# Substitutions in an antibody Fv against a heterokaryon incompatibility domain protein

The target was a heterokaryon incompatibility domain-containing protein from Pezizomycotina fungi, possibly a single domain of it. The site combined β-strands with neighboring loops, mixing hydrophobic and charged side chains.

Target sequence: MTTYTLSIVVYGEGDDPNNRSHWAIVFHGAGADRGNLLQVSLIDRDRLWYQFDRRDDIAILSQNSEGYFQVATLTASQRVQAISIISKEPPPRNGRDRCQDWTMNCLIALEAEDLVPPGTSEWINGLVGRSATGLAQAVGGRWIANSR

Starting antibody Fv: VH: QVQLLESGGKLVKPGGSLRLSCAASGFTFDVYNMIWIRQAPGKGLEWISYIIGEDGATIYADSLMGRFTISRDNAKNSLYLQMNSLRTEDTAVYYCARDRLRVRYSDDDPQNHIHWGQGTLVTVSS VL: DIVMTQSPLSLPVTPGEPASISCRSSQSDWYEWLLNDYEWYLQKPGQSPQLLIYLVSNRASGVPDRFSGSGSGTDFTLKISRVEAEDAGVYYCMQSVEARRTFGGGTKVEIK

Binder residues are labelled heavy or light and numbered sequentially along each chain, not by an antibody scheme. All structures and outcomes here were computational predictions, judged at the binding interface rather than measured.

At the start, heavy Ile52, heavy Ile59 and light Ala99 gathered around target Ile43. Heavy Arg102 and Arg104 made backbone hydrogen bonds with target Arg54, while light Trp30 and Tyr31 rested against target Leu42. Each trial was built on and compared with the best design so far, called the template.

## Trial 1

Tryptophan in place of heavy Thr58 left predicted binding about the same, and the template was kept. Both residues made a backbone hydrogen bond to target Arg47. The large indole found no contact of its own, suggesting that the side chain mattered little here.

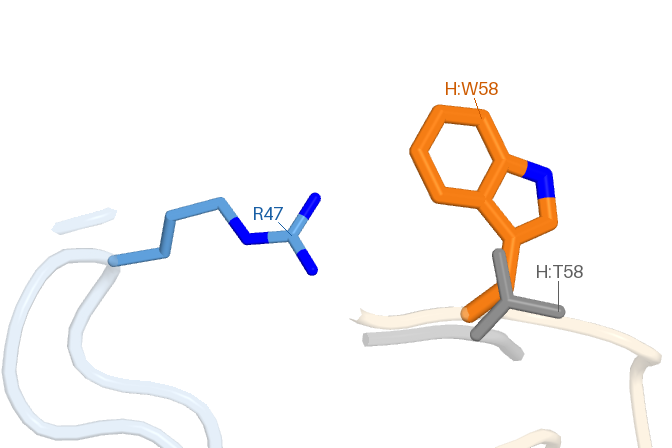
Tryptophan (orange) in place of heavy Thr58 (gray), with target Arg47 in blue. Here and below, any dashes link polar atoms that lie close in one sampled model; the text goes by what most predictions agree on, which may be fewer bonds.

## Trial 2

Aspartate in place of light Leu34 was predicted to boost binding and entered the template. This framework leucine had no steady target contact, whereas aspartate formed a salt bridge with target Arg55. Heavy Arg104 also settled against that arginine, although heavy Arg102 lost its hydrogen bond to target Ser41. Giving the target's positive charge a partner probably accounted for the gain.

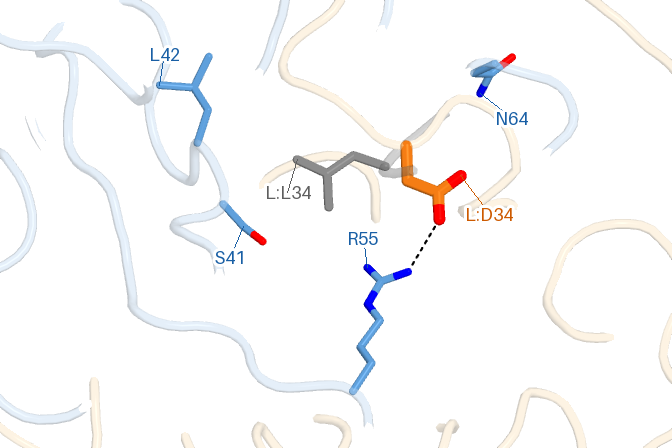
Aspartate in place of light Leu34, with target Ser41, Leu42, Arg55 and Asn64.

## Trial 3

Phenylalanine in place of heavy Ile52, with methionine in place of both heavy Arg102 and light Ala99, made the design far less likely to bind, by the model. The template stayed.

Heavy Phe52 and light Met99 each touched target Ile43 and Trp49. In CDR-H3, heavy Met102 still lay against target Gln51 but lacked the arginine's backbone pairing with target Arg54, and heavy Asn33 lost its hydrogen bond to target Gln51. Extra hydrophobic contact apparently could not replace these polar bonds, though no substitution was tested alone.

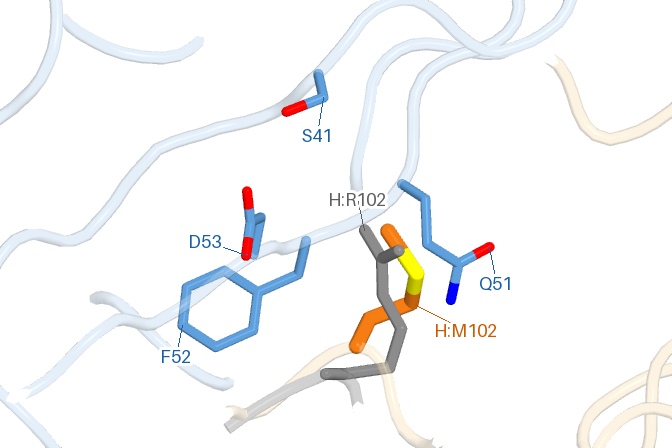
Methionine in place of heavy Arg102, with target Ser41, Gln51, Phe52 and Asp53.

## Trial 4

Isoleucine in place of heavy Tyr50 was predicted to diminish binding and was dropped. Neither residue touched the target steadily, so direct contacts did not explain the result. Elsewhere, light Arg100 lost its salt bridge with target Asp44 and heavy Arg100 approached the similarly charged target Arg55, while other like-charge pairs separated. The tyrosine may have helped position the surrounding loops.

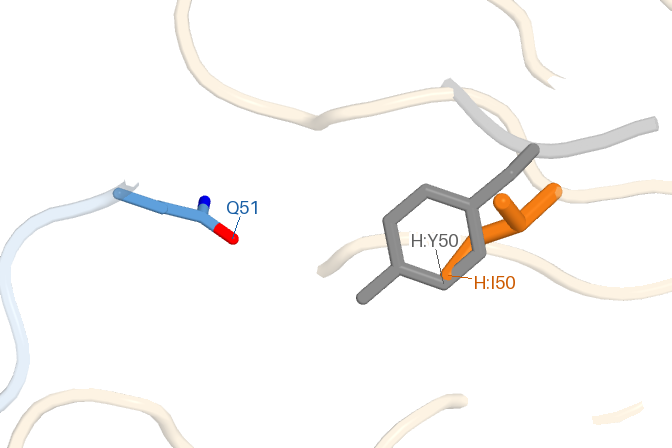
Isoleucine in place of heavy Tyr50, with target Gln51.

## Trial 5

Lysine in place of heavy Tyr105, phenylalanine in place of light Glu32 and glutamate in place of light Leu35 together made binding more likely, by the model. All three joined the template.

Light Leu35 had only grazed target Asn64, but glutamate lay along target Arg55 and formed a salt bridge with it. Light Phe32 had no steady contact in this structure, giving up the glutamate's interactions with target His22, Tyr50, Arg98 and Cys99. Heavy Lys105 merely brushed target Asp56, where tyrosine had rested. More negative charge beside target Arg55 plausibly outweighed these losses, but the credit belonged to the set.

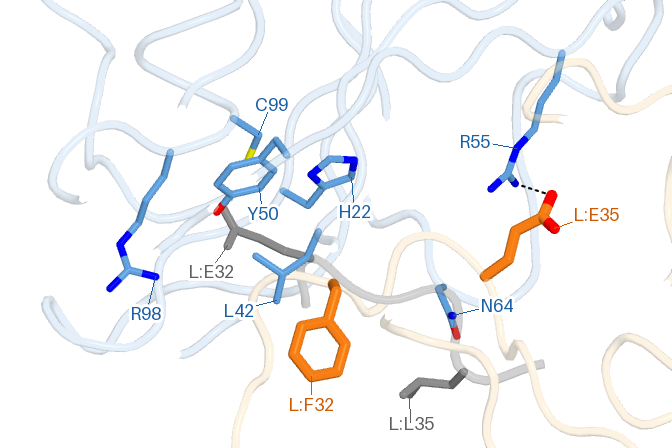
Phenylalanine in place of light Glu32 and glutamate in place of light Leu35, with target His22, Tyr50, Arg55, Asn64 and Arg98.

## Trial 6

Glutamate in place of heavy Asp107, tyrosine in place of heavy Asn112 and isoleucine in place of light Trp33 were predicted to boost binding, and this design became the template.

Their own contacts offered no explanation. Neither heavy position engaged the target steadily before or after, and light Ile33 kept the backbone hydrogen bond to target Asn64. The benefit may have been indirect, since heavy Arg102 gained contact with target Asp53, light Asp34 settled against target Gln39, and light Arg100 no longer sat close to target Arg47.

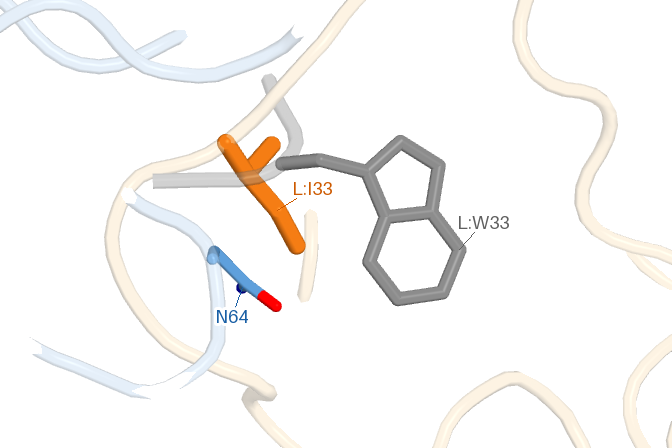
Isoleucine in place of light Trp33, with target Asn64.

## Trial 7

Tryptophan in place of both heavy Ile59 and heavy Arg104, plus arginine in place of light Glu98, was predicted to diminish binding sharply. None was retained.

Heavy Trp59 added a hydrogen bond to target Asp44, and heavy Trp104 preserved the backbone pairing with target Arg54 and Asp56. Light Arg98, however, put a positive charge beside target Arg45, where glutamate had made a salt bridge. Light Asp34 also lost its hydrogen bond to target Gln39. The charge reversal was a plausible cause, though the bulky tryptophans could have contributed.

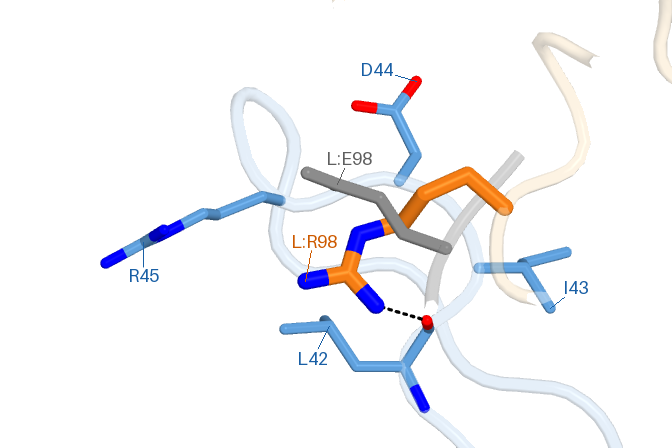
Arginine in place of light Glu98, with target Leu42, Ile43, Asp44 and Arg45.

## Trial 8

With leucine in place of light Val97, the design was about as likely to bind, by the model, and the template stood. Both side chains only skimmed target Leu42, so the added length brought no closer fit. Heavy Thr58 lost its backbone hydrogen bond to target Arg47 at no evident cost.

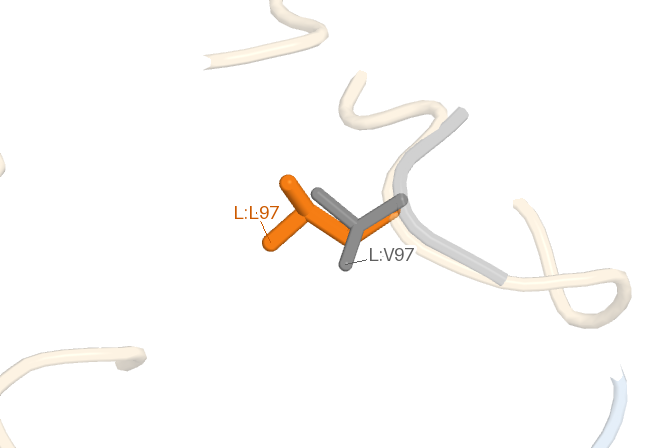
Leucine in place of light Val97, with no target residue near enough to draw.

## Trial 9

Threonine in place of light Ser96 made no appreciable difference to predicted binding and was not adopted. Neither residue had a steady partner on the target, and the other contacts held, so the extra methyl group seemed simply to be tolerated.

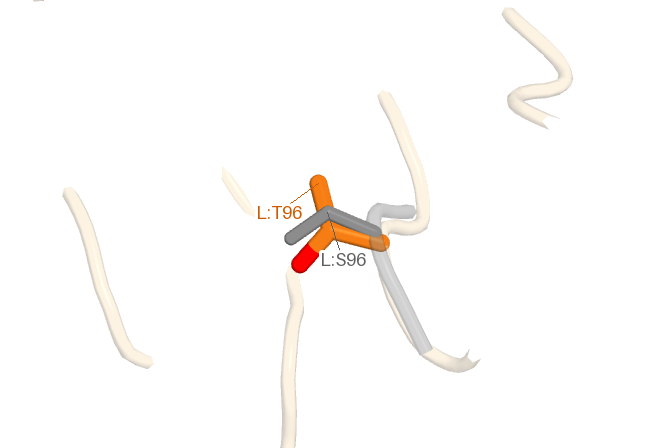
Threonine in place of light Ser96, with no target residue close enough to show.

## Trial 10

Isoleucine in place of heavy Ala57, glycine in place of heavy Arg102 and leucine in place of light Asp34 left the design much less likely to bind, by the model. The template was unchanged.

Heavy Ile57 touched target Trp49 as alanine had. Heavy Gly102 kept the backbone pairing with target Arg54 but lost the hydrogen bonds to target Ser41 and Gln51 and the contacts with target Ile43 and Asp53. Light Leu34 lay against target Tyr11, Leu37 and Arg55, yet could not reproduce aspartate's salt bridge or its hydrogen bond to target Gln39. Trial 2 suggested that this reversal was costly, and removing the heavy arginine probably added to the damage.

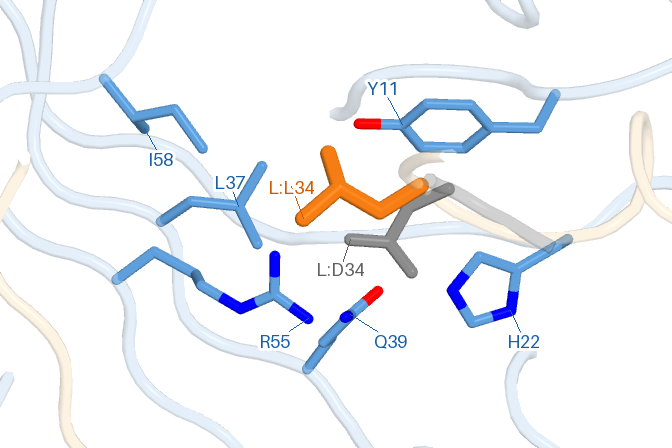
Leucine in place of light Asp34, with target Tyr11, Leu37, Gln39 and Arg55.

## Trial 11

Glycine in place of heavy Asn33, with arginine in place of both heavy Lys105 and light Asp29, was predicted to diminish binding, and the set was discarded.

Glycine lost the asparagine's hydrogen bond to target Gln51. Heavy Arg105 made only glancing contact with target Asp56 and Asp57, and light Arg29 repeated the existing backbone hydrogen bond to target Asn19. A new salt bridge between heavy Arg102 and target Asp53 did not compensate. The missing asparagine may have mattered most, although it was not isolated.

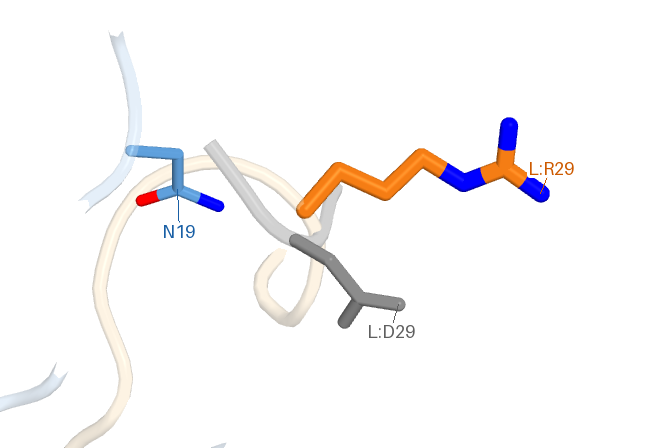
Arginine in place of light Asp29, with target Asn19.

## Trial 12

A design with valine in place of heavy Ile52, tryptophan in place of light Glu35 and tyrosine in place of light Val97 was less likely to bind, by the model, so the template remained.

The shorter valine scarcely reached target Ile43, against which isoleucine had fitted. Light Trp35 gave up the salt bridge with target Arg55 and only brushed target Asn64, much as the original leucine had. Light Tyr97 did make fuller contact with target Leu42, but apparently too little to offset the combined losses.

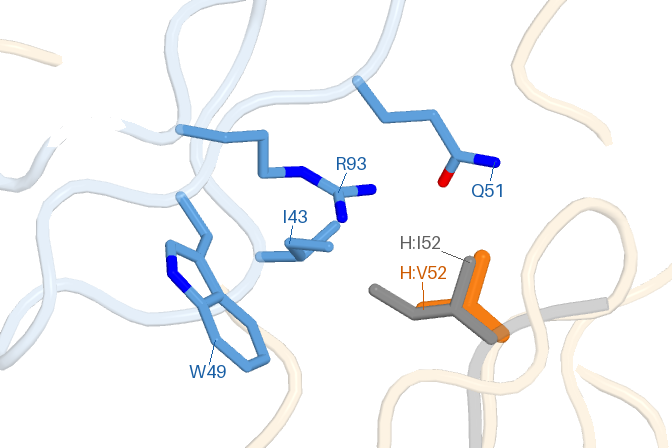
Valine in place of heavy Ile52, with target Ile43, Trp49, Gln51 and Arg93.

## Trial 13

Phenylalanine in place of both heavy Tyr50 and heavy Ile59, together with lysine in place of light Arg100, was predicted to diminish binding and was not carried forward.

Heavy Phe50 lost the tyrosine's faint contact with target Ile43, and heavy Phe59 exchanged target Trp49 for Ile43. Light Lys100 gained a salt bridge with target Asp46, but light Glu98 lost its hydrogen bond to the backbone of target Arg45. These mixed changes singled out no cause, though the result agreed with trial 4 in suggesting a supporting role for heavy Tyr50.

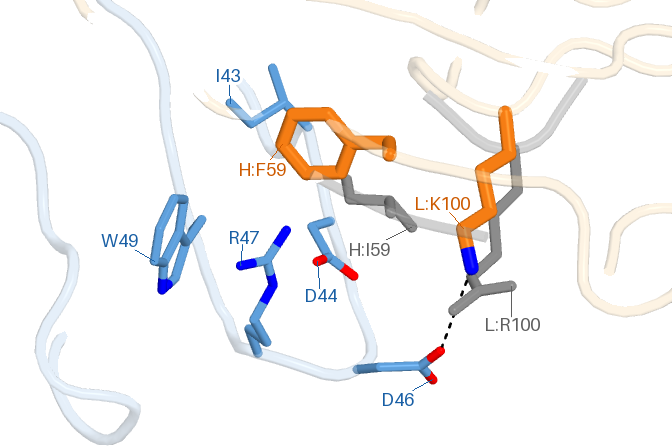
Phenylalanine in place of heavy Ile59 and lysine in place of light Arg100, with target Ile43, Asp44, Asp46 and Trp49.

## Trial 14

Arginine in place of light Tyr31, histidine in place of light Phe32 and glutamate in place of light Asp34 left predicted binding essentially level, and the template was kept.

Light Arg31 traded the tyrosine's contacts with target Asn19, Leu42 and Arg45 for backbone pairing with target Gly12. In the template, light Phe32 now lay across target Tyr11, Gly12, Gly14 and Asn19 through Ser21. Histidine covered less of that surface but hydrogen-bonded to target Asn19 and the Gly14 backbone. Light Glu34 preserved the salt bridge with target Arg55, suggesting that either acid could serve, at least in this combination.

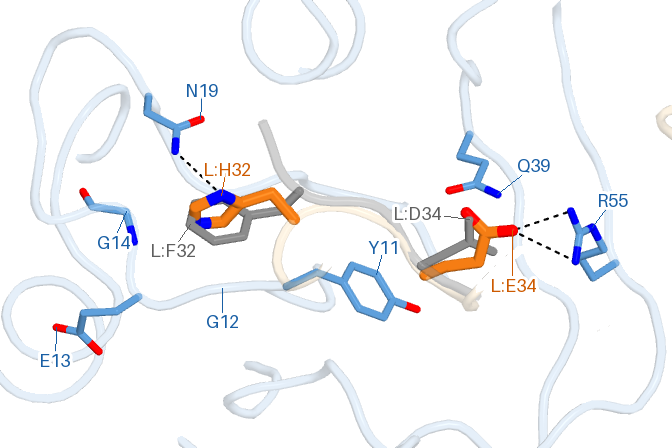
Histidine in place of light Phe32 and glutamate in place of light Asp34, with target Tyr11, Gly12, Gly14, Asn19, Gln39 and Arg55.

## Trial 15

Aspartate in place of light Arg100 was predicted neither to boost nor to diminish binding appreciably, and the template stood. By this stage the arginine only grazed target Ile43 and Asp46, and aspartate made no steady contact. Elsewhere, light Asp37 gained a salt bridge with target Arg55 while heavy Arg102 lost contact with target Ser41 and Asp53, changes that may have cancelled out.

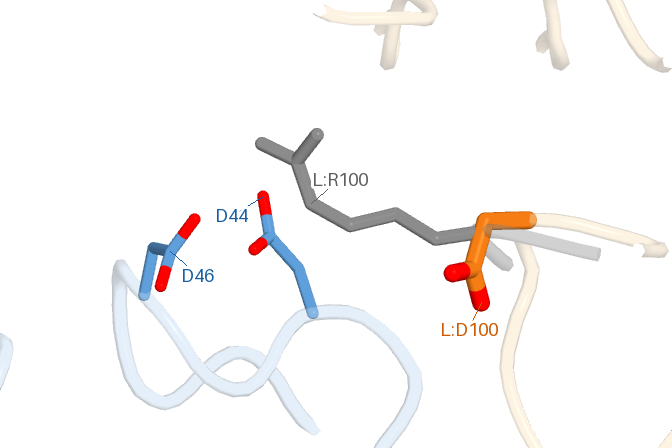
Aspartate in place of light Arg100, with target Asp44 and Asp46.

## The final design and what the predictions favored

The best design came from trial 6 and was far more likely to bind than the start, by the model. It carried heavy Lys105, Glu107 and Tyr112, and light Phe32, Ile33, Asp34 and Glu35.

Final sequence: VH: QVQLLESGGKLVKPGGSLRLSCAASGFTFDVYNMIWIRQAPGKGLEWISYIIGEDGATIYADSLMGRFTISRDNAKNSLYLQMNSLRTEDTAVYYCARDRLRVRKSEDDPQYHIHWGQGTLVTVSS VL: DIVMTQSPLSLPVTPGEPASISCRSSQSDWYFIDENDYEWYLQKPGQSPQLLIYLVSNRASGVPDRFSGSGSGTDFTLKISRVEAEDAGVYYCMQSVEARRTFGGGTKVEIK

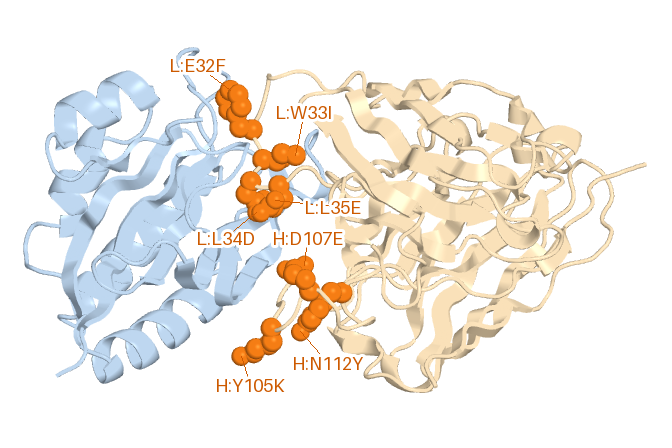
The final complex, with the target pale blue, the binder pale orange and side chains that differ from the start as orange spheres.

The predictions most clearly favored acidic side chains facing target Arg55. Light Asp34 helped on its own, while the support for light Glu35 came from combined substitutions. Nearby, light Phe32 offered a ring to the target loop around Asn19.

The favored designs also kept heavy Arg102 and Arg104 paired with the target strand at Arg54, with heavy Arg102 and Asn33 hydrogen-bonding to target Gln51. Aliphatic heavy Ile52, heavy Ile59 and light Ala99 covered the patch formed by target Ile43 and Trp49. Light Glu98 and heavy Asp55 supplied acids for target Arg45 and Arg93, respectively.

The predictions disfavored replacing heavy Tyr50, despite its scant direct contact. Within combined substitutions, they also disfavored removing the polar side chains of heavy Arg102 or Asn33, resizing heavy Ile52 or Ile59, making light 34 or 35 hydrophobic, and putting positive charge at light 98. Overall, they favored matching the target's arginines with acids and preserving hydrogen bonds over simply adding bulk.